User: The target is a DUF3768 domain-containing protein from Alphaproteobacteria.

Target sequence: MSGLWELEHVFDAAHCHQCQGTTKLDWVPSQALQNRRVRALNDRFRTKGLGNGTVTLTQGVQEAGQAFILATIYAVRTFSDFSEDNDPWGEHDFGAVEIDGQKVFWKLDYYDPSLEQGSENPANDALTHRVLTIMLASEY

Starting nanobody, numbered sequentially: QVQLVESGGGLVQAEGSLRLSCLVSGDTFSFATLGWYRQAPGKQREFVARIKFAGETRYADSVRGRFTISKDNSKKTLYLQMGSLQPEDTAVYYCRLVSPSSYWGQGTQVTVSS

Here is the predicted structure of the unmutated complex.
């Protein structure tokens, strides 16, 4: 627990020594902490089906048949091939798999609970409805 | 093929404002994650802002509160509204389609004079 406080927060205020002002230093989440929180919620939803969210299969995936659908869902749930190139923020929000010679993309999007706009804070599951979309690369 | 064409760069005085545009060809605009990056002289390209399909946005700490990313799906155009510009914002700004496949624009120069 000793490293938790220094790695996960930044101060949002500072003291000006020359003007003699005193500003209380407040903790705010660092961008790295925010990204890790989003990643954890994304992974939980994608791999375990827990949290607020919906899974959407495009027409091409649905038309490929039940065996393809099941193999695809399994591949998406177990996907771990993240890199700086495909995951620049470390959120685990996109990936590609290949099923029966077909390239399949998956992505997560973060909506507000009413599904009208993007989430205010995807690190807060109560304010977020996740949509996992699984699609054939050939559809896009 | 996806092509990205930036416009709106130029010379502006400190504390000024500028709006960049990026026209994206192709059918992927509406569902794509789109972003802005910049590269100052002698520095590596750095993240500025991104917008996901549903409208969720993310900003680099250095521009938060001053820059706003947005998009217009009907015009297939990504925007970056830049306010309170400072000399350190001087850079070539690049539009990027981040996912499902990465594509970059050619860049537009923004120069902020004191």
């Amino acid at each position: 627990m000793s490293g938790l406080w220094e790695l996960e927060h930044v101060f949002d205020a500072a003291h000006c020594h020359q003007c003699q002002g005193t500003t209380k230093l407040d903790w705010v989440p660092s961008q790295a902490l925010q990204n890790r929180r989003v990643r954890a919620l994304n992974d939980r939803f994608r791999t375990k089906g827990l949290g607020n969210g919906t899974v959407t299969l495009t027409q091409g995936v649905q038309e490929a048949g039940q065996a393809f659908i099941l193999a695809t869902i399994y591949a998406v749930r177990t996907f771990s091939d993240f890199s700086e190139d495909n995951d620049p923020w470390g959120e685990h929000d996109f990936g590609a798999v290949e099923i029966d010679g077909q390239k399949v993309f998956w992505k997560l999007d973060y909506y507000d609970p009413s599904l009208e706009q993007g989430s205010e804070n995807p690190a807060n599951d109560a304010l977020t409805h996740r949509v996992l979309t699984i699609m054939l690369a050939s559809e896009y | 093929q996806v092509q990205l064409v930036e416009s709106g760069g130029g010379l502006v005085q400190a504390e000024g404002s500028l709006r960049l545009s990026c026209l994206v060809s192709g059918d992927t605009f509406s569902f794509a994650t789109l972003g802005w990056y910049r590269q100052a002289p002698g520095k590596q390209r750095e993240f500025v802002a991104r917008i996901k399909f549903a409208g969720e946005t993310r900003y680099a700490d250095s521009v938060r509160g001053r820059f706003t990313i947005s998009k217009d799906n009907s015009k297939k155009t990504l925007y970056l509204q830049m306010g309170s510009l400072q000399p350190e914002d001087t850079a070539v700004y690049y539009c990027r389609l981040v996912s499902p496949s990465s594509y970059w624009g050619q860049g537009t120069q923004v120069t902020v004079s004191s």

Expert: All structures and binding changes here are computed predictions, not measurements.

User: The first round is Pro100→Val in CDR3, where the proline rests against the target's Phe94 and Phe105. Is the variant expected to keep, gain or lose binding?

Expert: It is likely to gain binding, and becomes the incumbent. Valine touches the same two rings, which the binder's Phe31 now also reaches. The benefit may come from a fuller hydrophobic cluster.

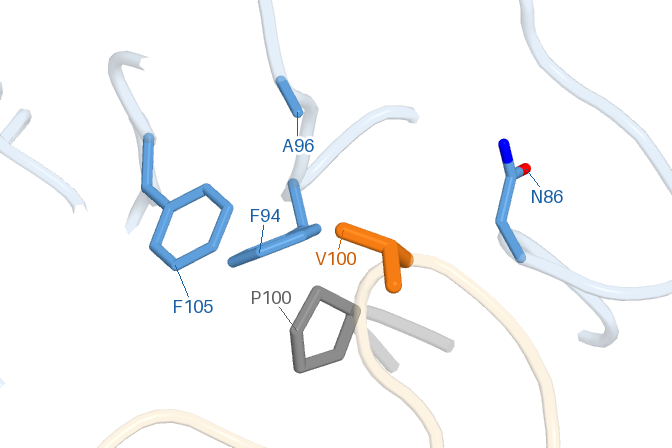
Pro100→Val beside target Phe94 and Phe105, with the old side chain gray, the new one orange and target residues blue. Each close-up shows one of several predicted models, with close polar atoms joined by dashes; the discussion ignores those that don't recur across predictions.

User: Lys52 in CDR2 forms salt bridges with target Glu91 and Asp93 and lies against Tyr110. Does Lys52→Asn improve recognition?

Expert: No, predicted recognition worsens sharply. Asparagine only grazes Tyr110, and the binder's Ala54 loses its contacts too. This acidic patch probably needs a long, positive side chain.

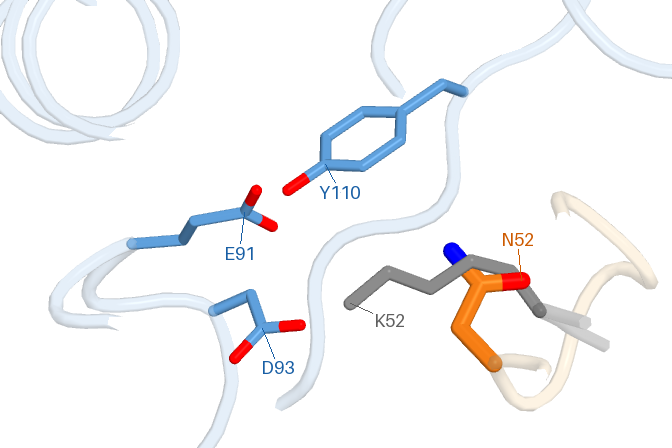
Lys52→Asn with target Glu91, Asp93 and Tyr110.

User: In CDR3, Arg96 pairs with target Glu84 and touches Pro88, while Ser99 meets target Phe94. Rate Arg96→Gln together with Ser99→Gly.

Expert: Very harmful, most likely. Glutamine holds no steady contact, and glycine just brushes target Phe94 and Tyr140. Both give up contacts, so the blame cannot be assigned to either alone.

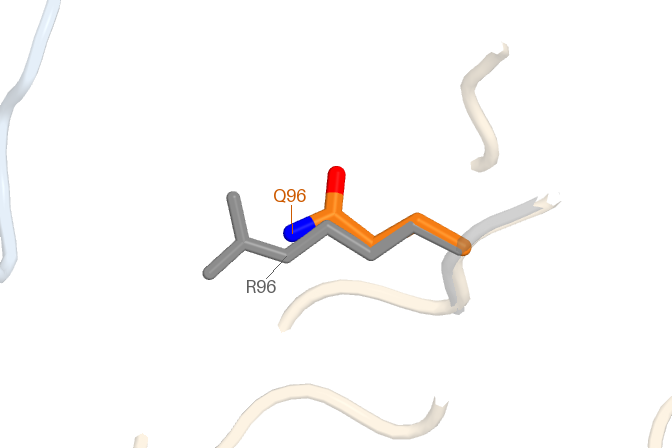
Arg96→Gln, with no target residue near enough to be drawn.

User: Arg50 in CDR2 lies against target Trp89 and forms a salt bridge with Glu91. Does Arg50→Ile gain or lose affinity?

Expert: It loses much predicted affinity. Isoleucine still touches Trp89, but the salt bridge goes, and the binder's Thr33 and Val98 lose that tryptophan. Arginine seems to supply both charge and a shape that suits its neighbors.

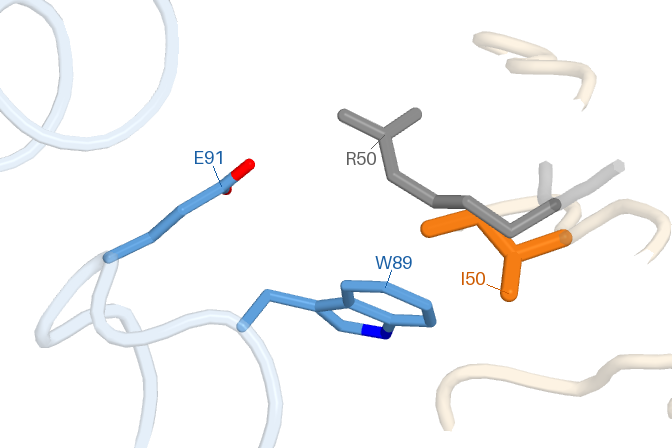
Arg50→Ile with target Trp89 and Glu91.

User: If Ser99→Asp were made, replacing the serine against target Phe94, would binding suffer?

Expert: Yes, predicted binding suffers badly. Aspartate keeps that contact and hydrogen-bonds to target Tyr140, but sits near the target's negative Asp93, and the binder's Phe31 leaves the hydrophobic cluster. A poorer fit, compounded by repulsion, could explain it.

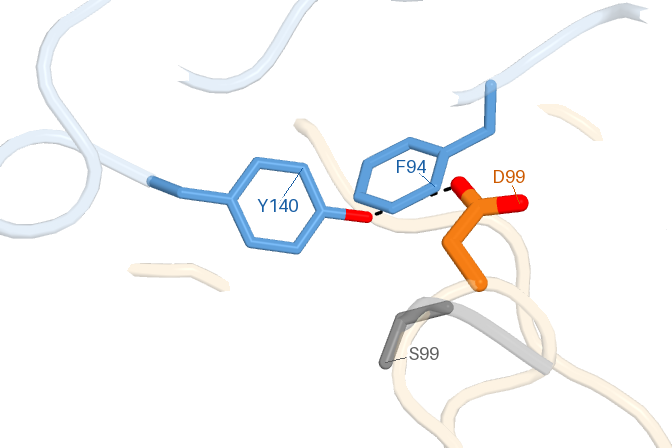
Ser99→Asp with target Phe94 and Tyr140.

User: Arg58 in CDR2 touches target Gln31 and Gln34, hydrogen-bonds to Asn35 and pairs with Glu91. Does Arg58→Glu improve binding over the incumbent?

Expert: No, predicted binding declines. Of those contacts, glutamate retains only Gln31. Reversing the charge removes a partner for Glu91, and the shorter side chain presumably cannot reach as far along the target's helix.

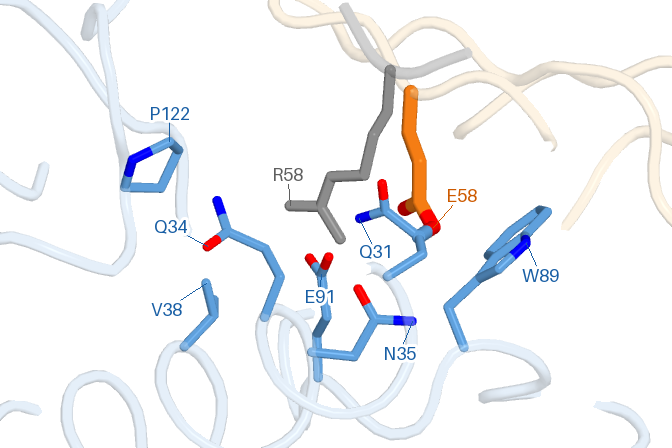
Arg58→Glu with target Gln31, Gln34, Asn35 and Glu91.

User: Ala54 in CDR2 touches target Tyr111 and makes a backbone hydrogen bond with Gly118. Should Ala54→Pro keep, gain or lose binding?

Expert: It is likely to gain, and is carried forward with Val100. Proline cannot donate that hydrogen bond, but nestles against both residues. Its ring may steady the loop, since the binder's Lys52 also gains a hydrogen bond to the backbone of target Leu108. The gain comes even though the binder's Phe31 loses several contacts.

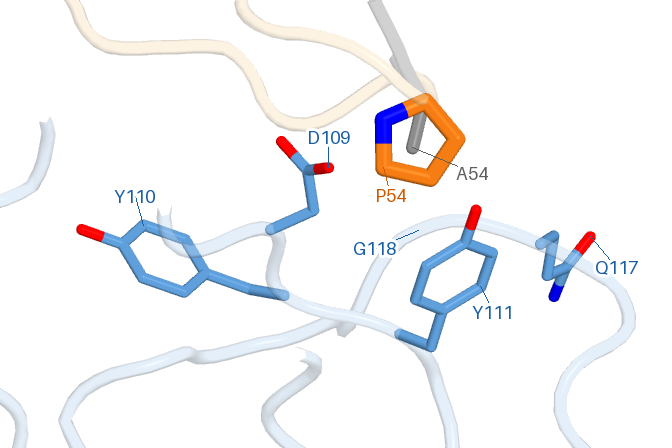
Ala54→Pro with target Tyr111 and Gly118.

User: Ser101 in CDR3 only skims target Asp85. Does Ser101→Glu improve recognition?

Expert: No, predicted recognition is about the same, so serine stays. Glutamate puts a like charge near Asp85, but at this loosely engaged position solvent may soften the repulsion.

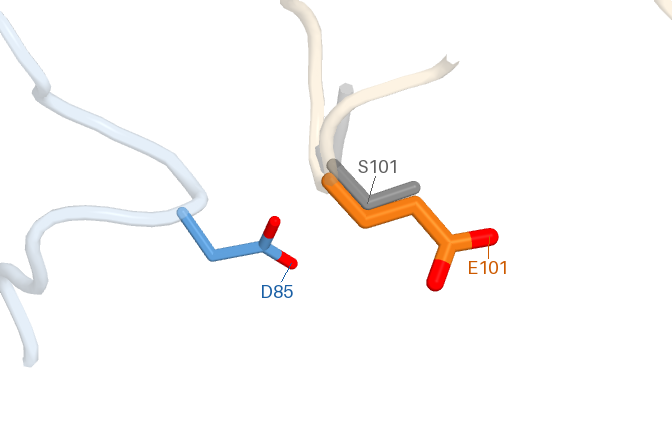
Ser101→Glu with target Asp85.

User: Rate Ser99→Ile, again replacing the serine that meets target Phe94.

Expert: Strongly harmful, most likely. Isoleucine touches target Tyr140 instead of Phe94. With aspartate also predicted to lose, the difficulty may be size as much as charge.

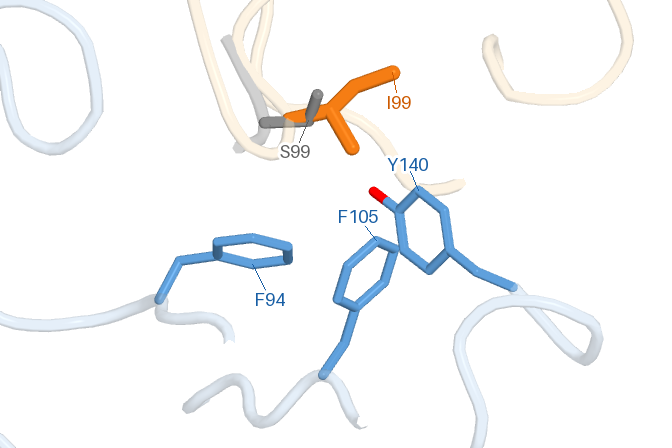
Ser99→Ile with target Phe94, Phe105 and Tyr140.

User: Phe53 in CDR2 rests against target Asp109. Does Phe53→Ile gain or lose affinity?

Expert: Neither; predicted affinity is roughly conserved, and phenylalanine stays. Isoleucine touches target Asp109, Tyr111 and Gly118, while the binder's Pro54 loses Tyr111. The gains and losses may simply cancel.

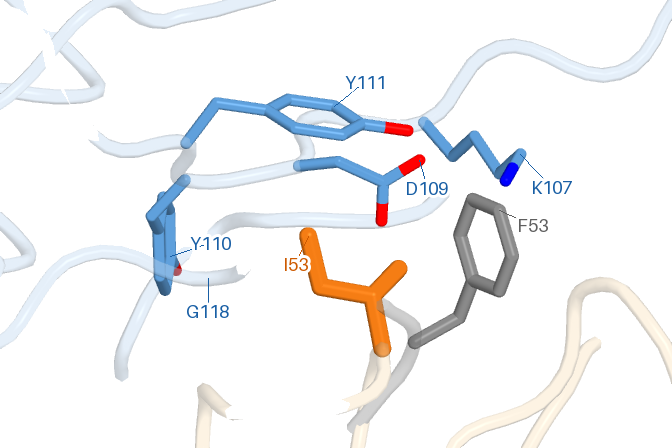
Phe53→Ile with target Asp109, Tyr111 and Gly118.

User: Would binding suffer with Arg50→Ala, replacing the arginine that engages target Trp89 and Glu91?

Expert: Yes, it is predicted to suffer, though less severely than in the Arg50→Ile round. Alanine still touches Trp89, but the binder's Arg58 loses target Gln34 and Asn35. Both replacements forfeit the Glu91 salt bridge, which suggests that hydrophobic contact alone is insufficient here.

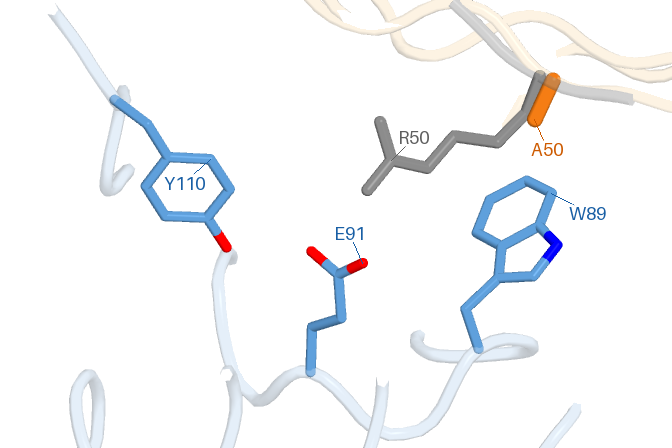
Arg50→Ala with target Trp89 and Glu91.

User: Ser102 in CDR3 makes hydrogen bonds with target Asp85, involving both backbones. Does Ser102→Asn improve on the incumbent?

Expert: No, predicted binding is on a par, and serine is kept. Asparagine has only fleeting contact with Asp85, but the binder's Thr28 and Phe31 gain hydrogen bonds to target Tyr140 and Lys107, respectively, which may compensate.

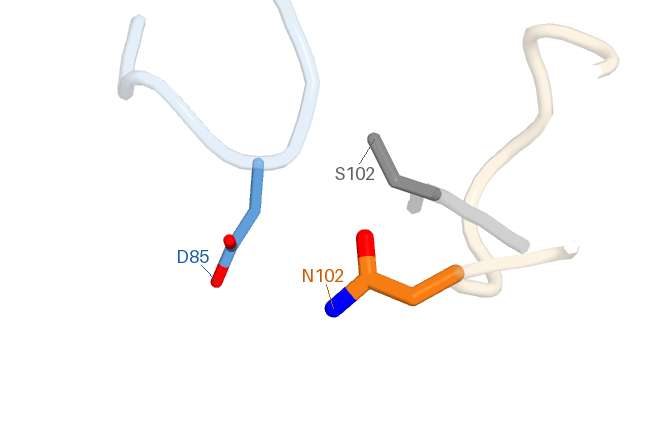
Ser102→Asn with target Asp85.

User: Next is Ser99→Phe, in place of the serine beside target Phe94. Is it expected to keep, gain or lose binding?

Expert: It is likely to lose. The new ring reaches target Phe94 and Phe105, yet the binder's Thr28, Arg58 and Asp61 each lose a contact. Aromatic contact may partly offset the cost of bulk, but every larger residue tried here trails serine.

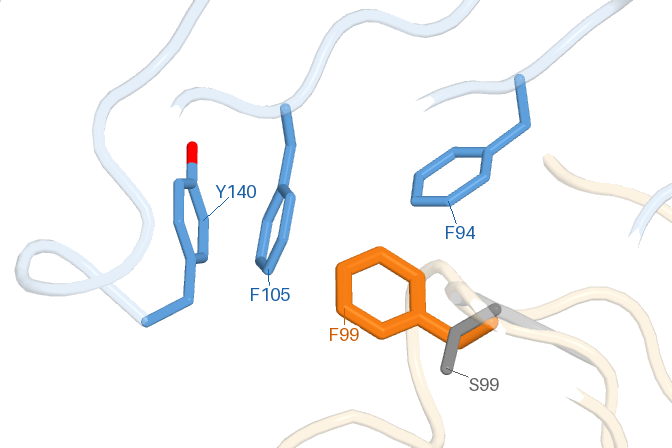
Ser99→Phe with target Phe94, Phe105 and Tyr140.

User: Lys52 now pairs with target Asp93 and Asp109, touches Tyr110 and hydrogen-bonds to the Leu108 backbone; Ser99 still meets target Phe94. Does Lys52→Tyr with Ser99→Asp improve recognition?

Expert: No, predicted recognition is far worse. No reliable pose emerges, so new contacts cannot be described. Losing lysine's charge and adding an aspartate both resemble earlier setbacks, but their shares cannot be separated.

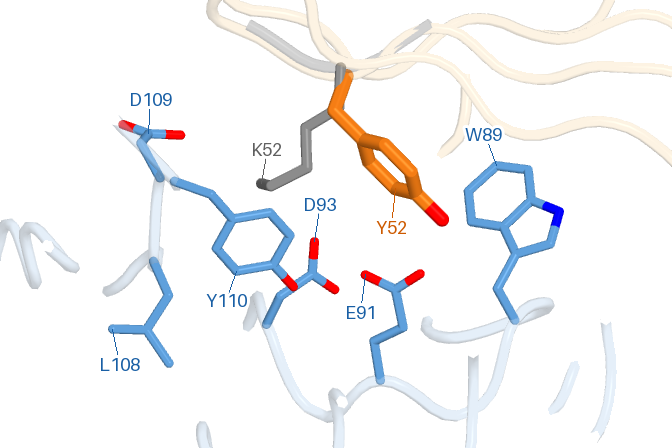
Lys52→Tyr laid onto the earlier pose, with target Asp93, Leu108, Asp109 and Tyr110.

User: Arg96 holds target Glu84 by a salt bridge and a hydrogen bond, and touches Pro88. Val100 contacts target Phe94 and Phe105. Rate Arg96→Leu with Val100→Pro.

Expert: Beneficial, most likely, and this pair joins Pro54 in the new incumbent. Leucine gives up Glu84 but lies against target Pro88 and Trp89. The restored proline touches target Phe94, Gly95 and Phe105, and the binder's framework Tyr37 gains a hydrogen bond to the Pro88 backbone. Closer nonpolar contact may outweigh the lost salt bridge, though neither substitution is tested alone on this background.

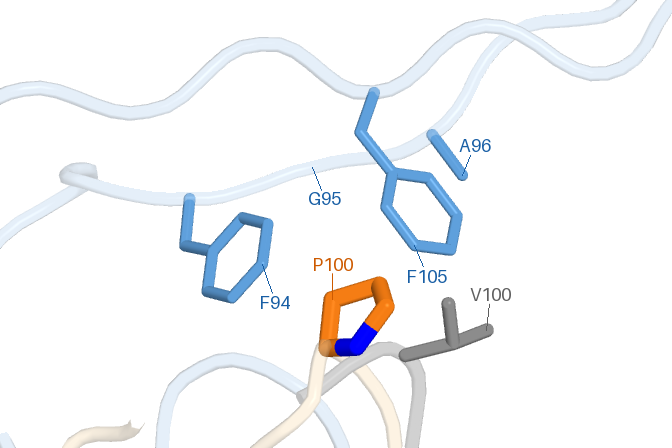
Val100→Pro with target Phe94, Gly95 and Phe105.

User: On this incumbent, Phe53 still rests against target Asp109. Does Phe53→Ile gain or lose affinity here?

Expert: It loses a great deal of predicted affinity. Isoleucine makes the same three contacts as before, so these do not explain the difference. Farther off, the binder's Tyr37 loses its hydrogen bond and its Asp61 loses target Val10 and Ser30, possibly reflecting a shifted pose. A substitution tolerated on one background need not be tolerated on another.

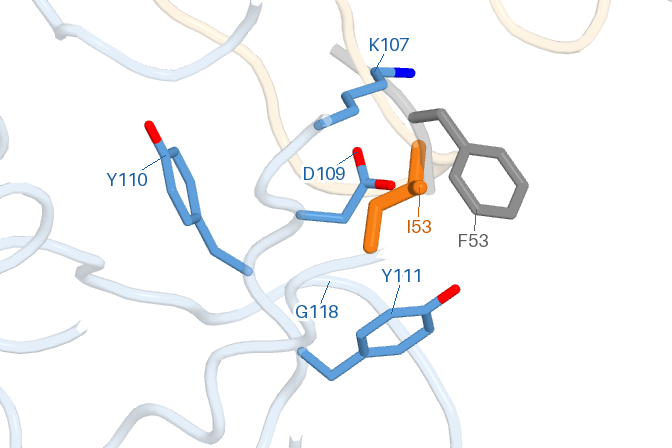
Phe53→Ile with target Asp109, Tyr111 and Gly118.

User: Gly55 in CDR2 has no stable contact with the target. Would binding suffer with Gly55→Ala?

Expert: Yes, it is expected to suffer. Alanine makes no stable contact either, but the binder's Glu56 now lies near the target's like-charged Glu91. The loop may need a backbone shape that glycine adopts more easily.

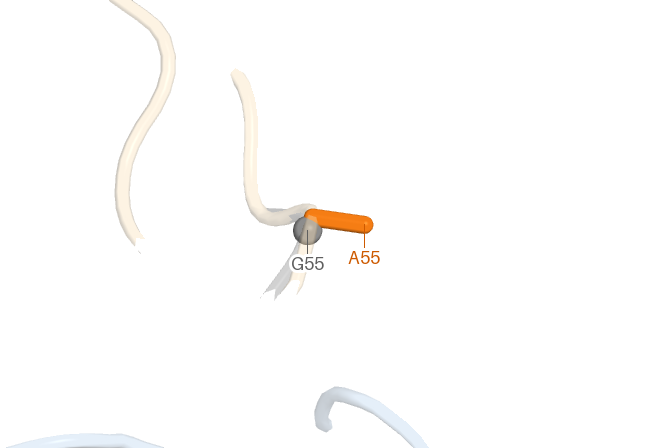
Gly55→Ala, with no target residue close enough to be drawn.

User: Which design is best overall?

Expert: The incumbent from round fifteen, predicted to bind far better than the start, with a confidently modelled interface. It carries Ala54→Pro and Arg96→Leu, with position 100 back to proline.

Final sequence: QVQLVESGGGLVQAEGSLRLSCLVSGDTFSFATLGWYRQAPGKQREFVARIKFPGETRYADSVRGRFTISKDNSKKTLYLQMGSLQPEDTAVYYCLLVSPSSYWGQGTQVTVSS

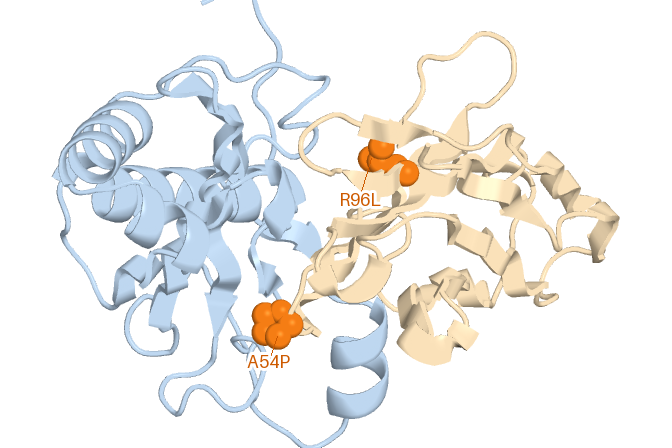
The final complex, with the target pale blue, the binder pale orange and side chains that differ from the start as orange spheres.

User: What does this target want from a binder?

Expert: The predictions favor long, positive side chains in CDR2: Arg50 and Arg58 for the target's Glu91, and Lys52 for its Asp93 and Asp109. They also favor nonpolar cover, with the binder's Leu96 and Val98 against target Pro88 and Trp89, and proline or valine at binder position 100 against target Phe94 and Phe105. The CDR2 loop does best with Pro54 against target Tyr111 and Gly118, flanked by Phe53 and Gly55.

Binder positions 101 and 102 tolerate the polar substitutions tried, without predicted gain. The changes to avoid in the binder are removing or reversing those three positive charges, enlarging Ser99 or Gly55, and assuming that Phe53 can be safely exchanged once other positions have changed.